# Mutating a nanobody against a Xanthomonadaceae DNA stabilization protein

Target, a DNA stabilization protein from Xanthomonadaceae: MTTVAQIVARSLRLLRVVDSNEAPEAEDFETARIALNGMMRRWEANGLALGWQPVETLAETLPAPAEAEQAIAYNLALILRPEYGANLEPDVVQTANEGLAELRRDMLVANPLVLRQRLPGCGRYNIYTDEYEG

Starting nanobody, numbered sequentially along the chain: QVQLVESGGGLVQAGGSLRLSCAASGSLSSLDFVGWYRQAPGKQRELVAAIFGKHATLYADSVKGRFTISRDNAKNTVYLQMNSLKPGDTAVYYCNLDRPEGGREVDYWGQGTQVTVSS

The predicted pose of the binder on its target:
């Protein structure tokens, strides 16, 4: 069980905002929560339906499968990077992209009968969690 | 492997105070996220308060102004001072440590400590 606050903390850590002069504030966590909802909505609109429900508080359990947690945290760091002027290490960027691609591949493999929503004959299904969106 | 041991729970009258402690078996760093969570019977576990790094503190709306989280790095311990306790605060309280290890994010949980607030 992972909360929204934990995911946000992981993203802020990747952005290296834990330096003593730029220690994160509660406002940074709230900004990240809003960005998280936006990112996950965009993922869903682009066919990666993980069963996301918008999160209203940092204290909530992350409404996503455990297998998606790293991809979410790393991609959230990519989204937040411009606000912090951060230079993410290349391996962080690669891990974010690979994690998202892996989630997409797992959806295609697990349920090919729903491929029609993205491309004729392509589906959206997360094999890691065996979850599917109706 | 890090072990977390919660203590300080117990039975207290409404309006009373308790101080929970979460002792870590290893050093706490500026990269650590430490959270207090609670779970009442039949409910989902919820974050109550957290501290990230030196000073970033978070509180659930239901406990703001009543609970204070703090951190003593010399003792590798995080505290939750709970004032003005209400029967609705009755739950098992868990300590959580979220940190990077070996290039991945991991978390650890304590066994929990029971807090019971009588009316």
């Amino acid at each position: 069980m992972t909360t929204v606050a934990q995911i946000v903390a992981r993203s802020l850590r990747l952005l290296r905002v834990v330096d003593s002069n730029e220690a994160p504030e509660a406002e940074d966590f709230e900004t990240a929560r809003i960005a998280l909802n936006g990112m996950m909505r965009r993922w869903e609109a682009n066919g990666l339906a993980l069963g996301w429900q918008p999160v209203e508080t940092l204290a909530e359990t992350l409404p996503a499968p455990a297998e998606a947690e790293q991809a979410i945290a790393y991609n959230l760091a990519l989204i937040l990077r411009p606000e912090y002027g951060a230079n993410l290490e290349p391996d962080v960027v690669q891990t974010a992209n690979e994690g998202l691609a892996e989630l997409r591949r797992d959806m295609l493999v697990a349920n090919p009968l729903v491929l029609r929503q993205r491309l004729p004959g392509c589906g959206r299904y997360n094999i890691y969690t065996d979850e599917y969106e109706g | 492997q890090v072990q977390l041991v919660e203590s300080g729970g117990g039975l207290v009258q409404a309006g009373g105070s308790l101080r929970l402690s979460c002792a870590a078996s290893g050093s706490l760093s500026s990269l650590d996220f430490v959270g207090w969570y609670r779970q009442a019977p039949g409910k989902q576990r919820e974050l109550v308060a957290a501290i990230f790094g030196k000073h970033a503190t978070l509180y659930a709306d239901s406990v703001k102004g009543r609970f204070t989280i703090s951190r003593d790095n010399a003792k590798n311990t995080v505290y939750l001072q709970m004032n003005s306790l209400k029967p609705g605060d009755t739950a098992v309280y868990y300590c959580n440590l979220d940190r990077p290890e070996g290039g991945r994010e991991v978390d650890y949980w304590g066994q929990g400590t029971q807090v019971t607030v009588s009316s």

All structures and binding changes described here were predicted by computation rather than observed in experiments.

## F33L/E105Y

The predicted interface of F33L/E105Y was better than that of its parent, the starting nanobody. In CDR1, the smaller L33 still lay against target Q6 and A9 but left A5. In CDR3, Y105 stayed against target R10 while giving up glutamate's salt bridge to R13. Nearby packing shifted, with binder L58 reaching target A5. Neither mutation could be credited alone, and both were carried forward.

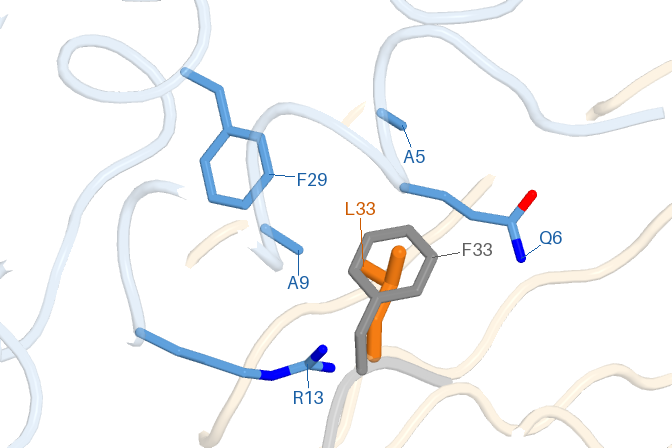
F33L with target A5, Q6, A9, R13 and F29, showing the old side chain in gray, the new in orange and target residues in blue. Here and below, any dashes link polar atoms that lie close in one sampled model; the text counts only contacts that most of the models share.

## R99Y

The R99Y candidate probably bound far worse, according to the model. In CDR3, R99 had only grazed target R13, and tyrosine found no lasting contact. However, binder D98 lost its hydrogen bond to target Q6, and binder P100 came away from target R13, suggesting that the ring disturbed the loop. The parent was kept.

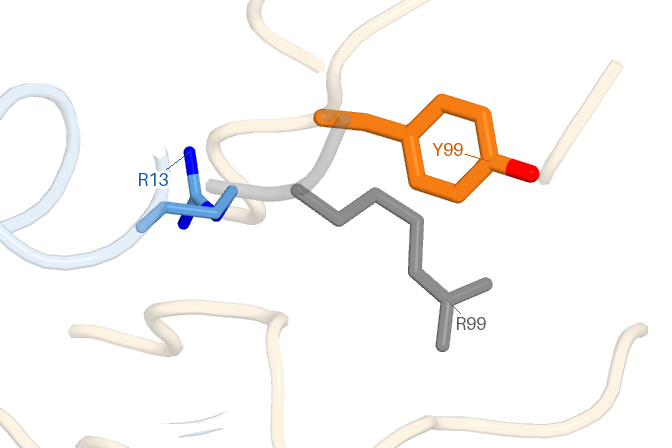
R99Y with target R13.

## L31E/F52Y

The computed affinity of L31E/F52Y seemed about the same as the parent's. E31 in CDR1 preserved a backbone hydrogen bond to target R13 but lacked leucine's contact with V18. Y52 in CDR2 also lost target V18, though its ring still met A9, R13, P24 and F29. Neither mutation was adopted.

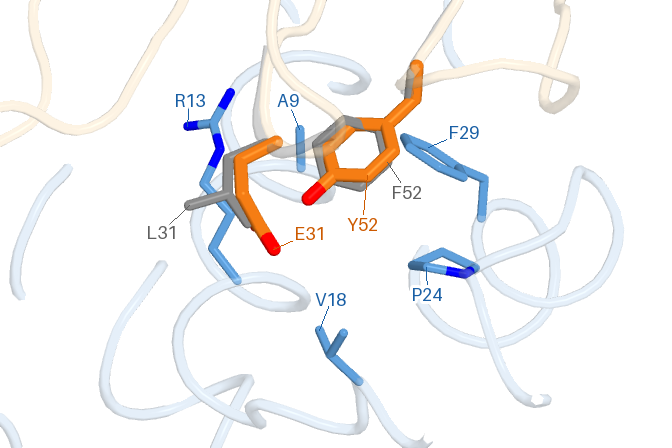
L31E/F52Y with target A9, R13, V18, P24 and F29.

## D107E

D107E brought a gain in predicted affinity. This CDR3 residue kept its hydrogen bond to target Q6 and added a salt bridge to R10. Glutamate is one methylene longer than aspartate, which plausibly let its carboxylate reach both partners. This candidate became the parent.

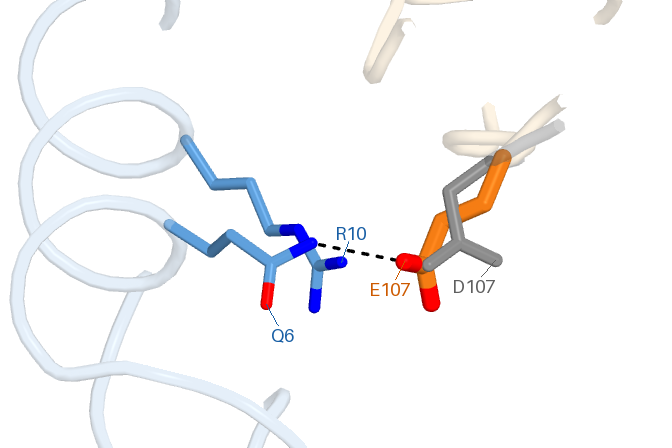
D107E with target Q6 and R10.

## L33N/L58W

The model indicated that L33N/L58W greatly weakened the interface. Binder L33 had rested on target Q6 and A9, and binder L58, in CDR2, on target A5, F29 and L58. The candidate could not be placed reliably, leaving its contacts unknown. A polar amide or a bulky indole might each have fitted poorly there, and the pair was dropped.

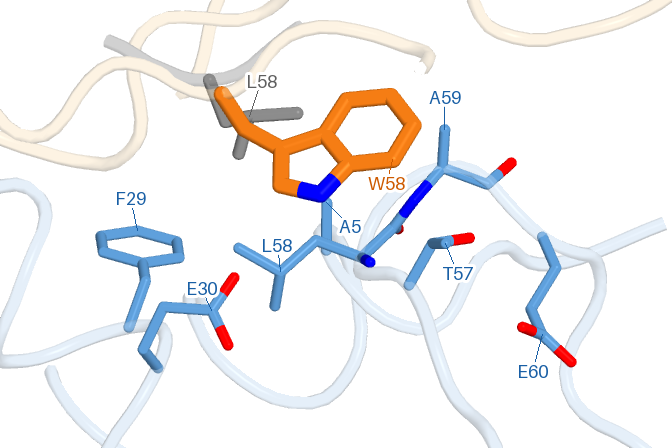
L58W, laid onto the parent's pose, with target A5, F29, T57, L58 and A59.

## F52W/T57M

With F52W/T57M in CDR2, binding was expected to diminish. W52 retained phenylalanine's contacts with target A9, R13, P24 and F29 and added L12, while binder residue 57 only brushed target A26 before and after. The contacts did not explain the loss, and the parent stayed.

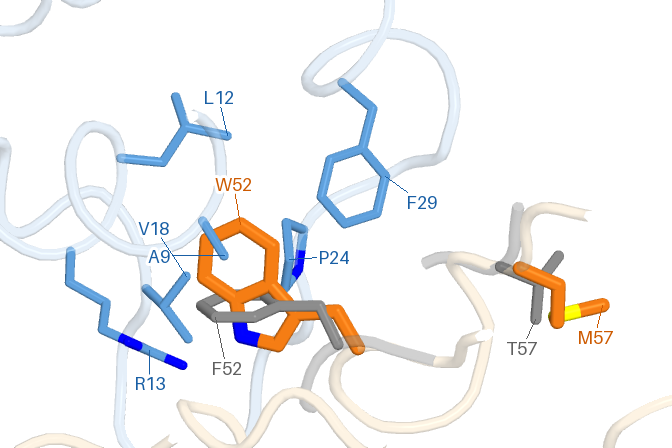
F52W/T57M with target A9, L12, R13, V18, P24 and F29.

## L31R/E107Y

The modelled interface of L31R/E107Y was worse than the parent's. R31 gained a salt bridge to target D19 but lost contact with V18. Y107 offered a hydrogen bond to target R10 in place of glutamate's links to Q6 and R10, and binder D98 also lost its salt bridge to that arginine. Reduced charge pairing there may have outweighed the new bridge. Both mutations were discarded.

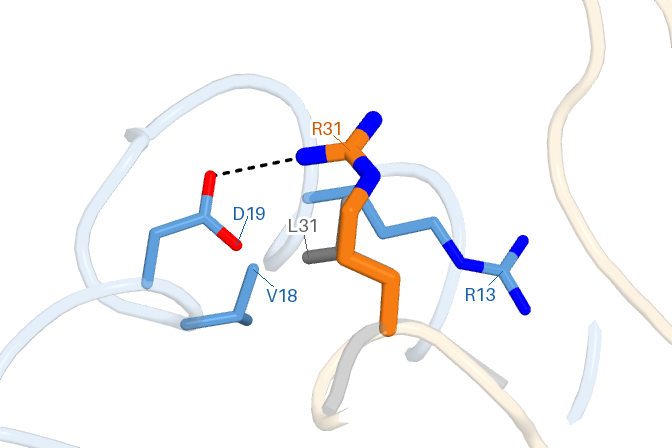
L31R with target R13, V18 and D19.

## A56L/L58Q

The A56L/L58Q candidate was predicted to bind far worse, and in a different pose. Binder A56 had touched target E25 and F29, whereas leucine met P24, A26, F29 and L58. Binder Q58 left target A5 and F29, lying against T57 and L58 and hydrogen bonding to the latter's backbone. Added bulk, added polarity or both may have displaced CDR2. The parent was retained.

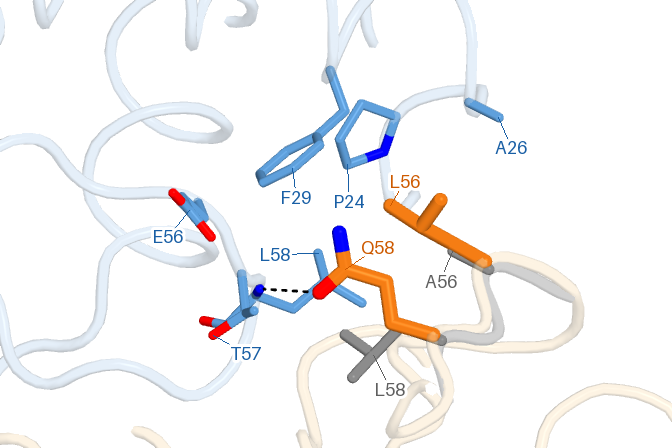
A56L/L58Q, with the parent laid onto the new pose, beside target P24, A26, F29, E56, T57 and L58.

## L33V/Y105F

The computed affinity of L33V/Y105F appeared far lower than the parent's. V33 touched target R13 instead of Q6 and A9. F105, lacking a hydroxyl, lost the hydrogen bond to target R10, although its packing extended to R13 and L14. Binder L31, L47 and F52 also shed contacts. Either mutation could have been responsible, and neither was kept.

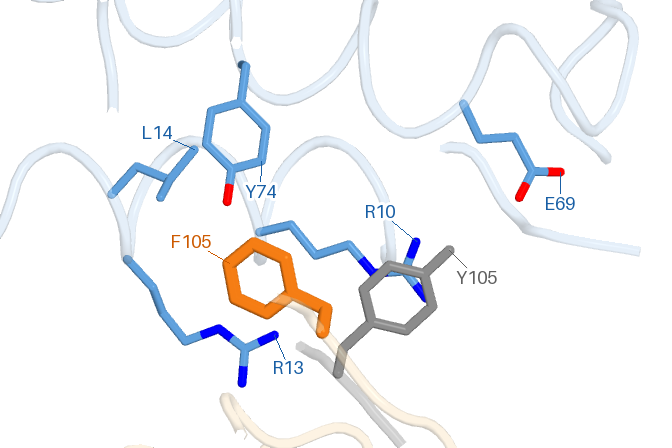
Y105F with target R10, R13, L14, E69 and Y74.

## F52Y/D98V

F52Y/D98V produced a large loss in predicted affinity and no trustworthy bound structure. In CDR3, D98 had formed a hydrogen bond to target Q6 and salt bridges to R10 and R13, which valine's side chain cannot make. Because F52Y had been tolerated alongside L31E, D98V was the likelier cause, though it was not tested alone. The parent stood.

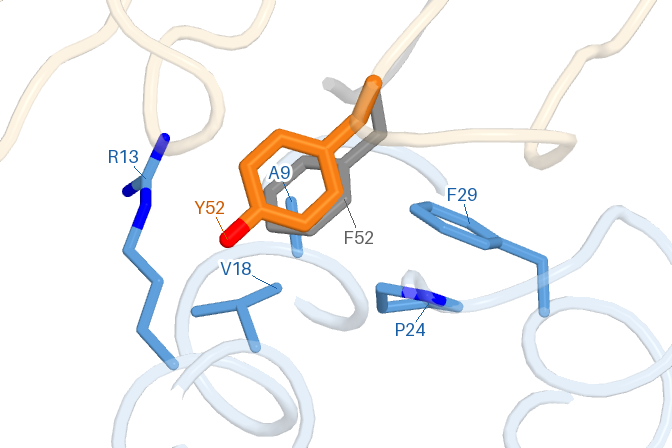
F52Y, laid onto the parent's pose, with target A9, R13, V18, P24 and F29.

## L33V/D98N

In the model, L33V/D98N severely weakened the interface and left the binding geometry uncertain. Asparagine resembles aspartate in shape but lacks the charge that had paired with target R10 and R13. Valine shortened the side chain that had reached target Q6 and A9. Their effects could not be separated, and both were rejected.

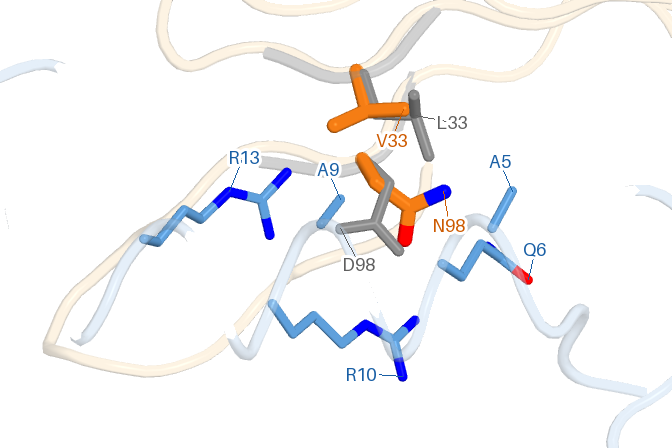
L33V/D98N, laid onto the parent's pose, with target A5, Q6, A9, R10 and R13.

## N96D

Given N96D, the model expected essentially unaltered binding. This CDR3 position only skimmed target Q6 as either residue, so the added charge apparently found no partner. The mutation was not carried forward.

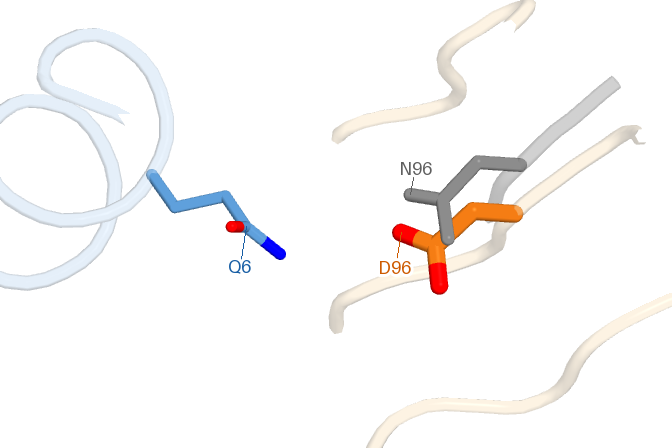
N96D with target Q6.

## L33I

The predicted interface of L33I was far worse than the parent's, and no dependable pose emerged. Isoleucine matches leucine in size but branches nearer the backbone. This single mutation therefore suggested that shape mattered against target Q6 and A9, consistent with both candidates carrying the similarly branched V33. Leucine stayed.

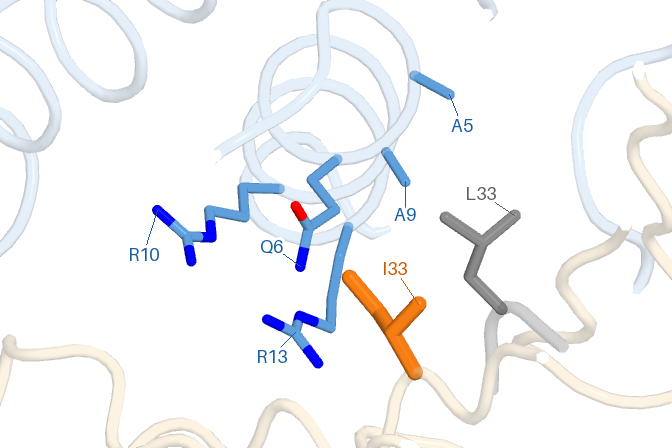
L33I with target A5, Q6, A9, R10 and R13.

## D98Y/E107M

D98Y/E107M probably bound far worse, by the model's estimate, and could not be positioned with confidence. It removed both carboxylates that had engaged target Q6 and R10, one of which had also paired with R13. Neutral replacements presumably left those arginines poorly matched. The parent was unchanged.

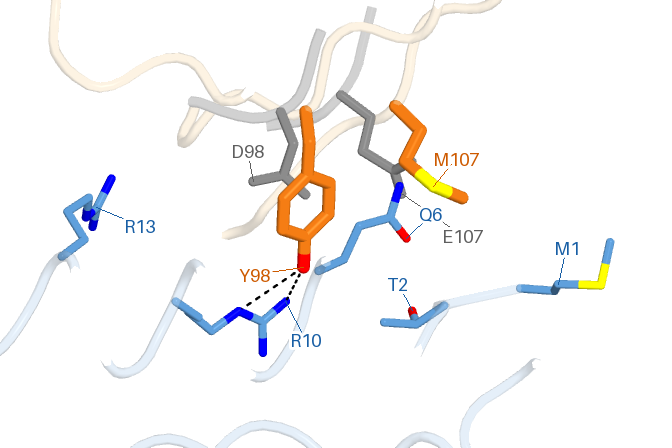
D98Y/E107M with target M1, T2, Q6, R10 and R13.

## L58I

The predicted affinity of L58I seemed level with the parent's. Binder I58 lost target A5 but still lay against target F29 and L58. Unlike position 33, this site apparently accepted either hydrophobic shape. The mutation was not adopted.

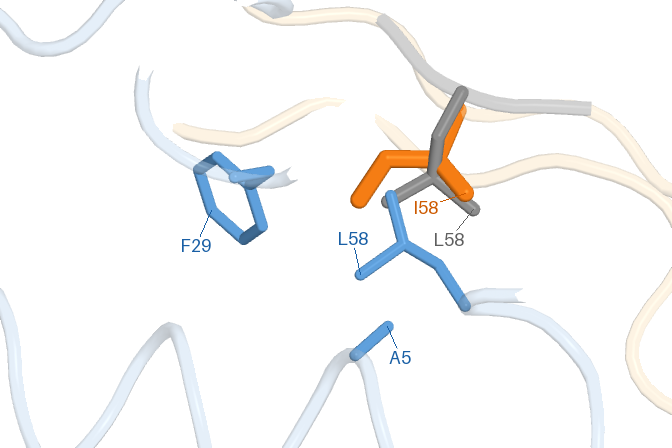
Binder L58I with target A5, F29 and L58.

## H55R

H55R gave no clear change in computed affinity. The CDR2 histidine had made no persistent contact, whereas arginine formed a salt bridge with target E25. Such pairs often gain little when water competes for both charges, which may have applied here. The parent was kept.

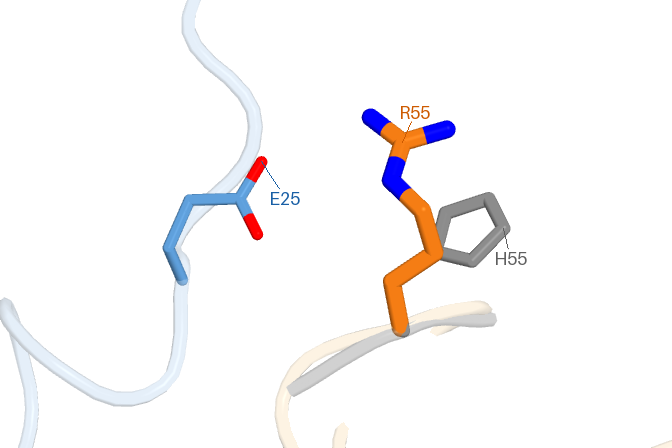
H55R with target E25.

## R99G/Y105H

The model suggested that R99G/Y105H left the interface about as strong as before. G99, like arginine, made only glancing contact with target R13, and H105 reproduced tyrosine's packing and hydrogen bond with target R10. Among other shifts, the backbone of binder G103 bonded to target Y74, while binder F52 lost target R13. These changes may have balanced out, and neither mutation was retained.

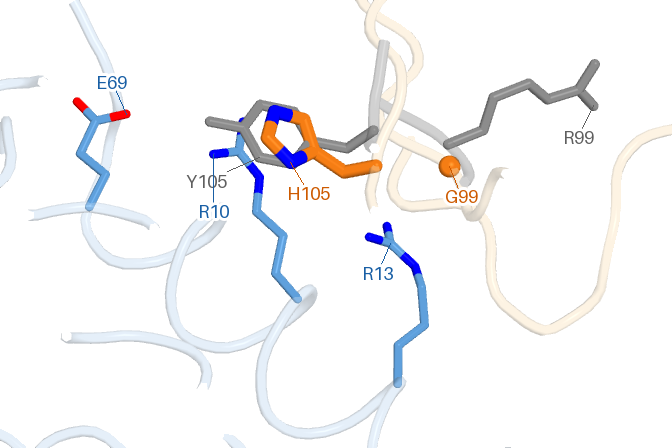
R99G/Y105H with target R10, R13 and E69.

## F33L/E105Y/D107E and what the target favored

The best design carried F33L/E105Y/D107E and was predicted to bind far better than the starting nanobody, with a confidently modelled interface.

Final sequence: QVQLVESGGGLVQAGGSLRLSCAASGSLSSLDLVGWYRQAPGKQRELVAAIFGKHATLYADSVKGRFTISRDNAKNTVYLQMNSLKPGDTAVYYCNLDRPEGGRYVEYWGQGTQVTVSS

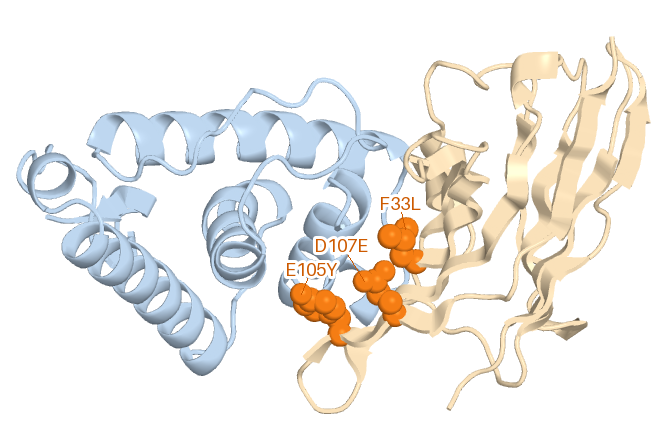
The whole final complex, with the target in pale blue, the binder in pale orange and side chains that differ from the start as orange spheres.

The predictions favored acidic CDR3 residues facing the target's helical Q6, R10 and R13: aspartate at binder position 98 and the longer glutamate at 107. At 105, they accepted a ring able to hydrogen bond to target R10, either tyrosine or, alongside R99G, histidine.

For packing, they favored leucine at binder position 33 against target Q6 and A9. Around target F29, the preferred binder combination was phenylalanine at 52, a small alanine at 56, and leucine or isoleucine at 58. Binder L31 and P100 supported the contact with target R13, while framework Y37, R45 and L47 covered the target's N-terminus.

The clearest changes to avoid were branching near the backbone at binder position 33 and tyrosine at 99. Paired mutations also argued, less directly, against removing the acids at 98 and 107, enlarging 52 or 56, or making 58 bulky or polar. New salt bridges to target D19 or E25 came with no predicted gain, so an extra contact alone was not enough.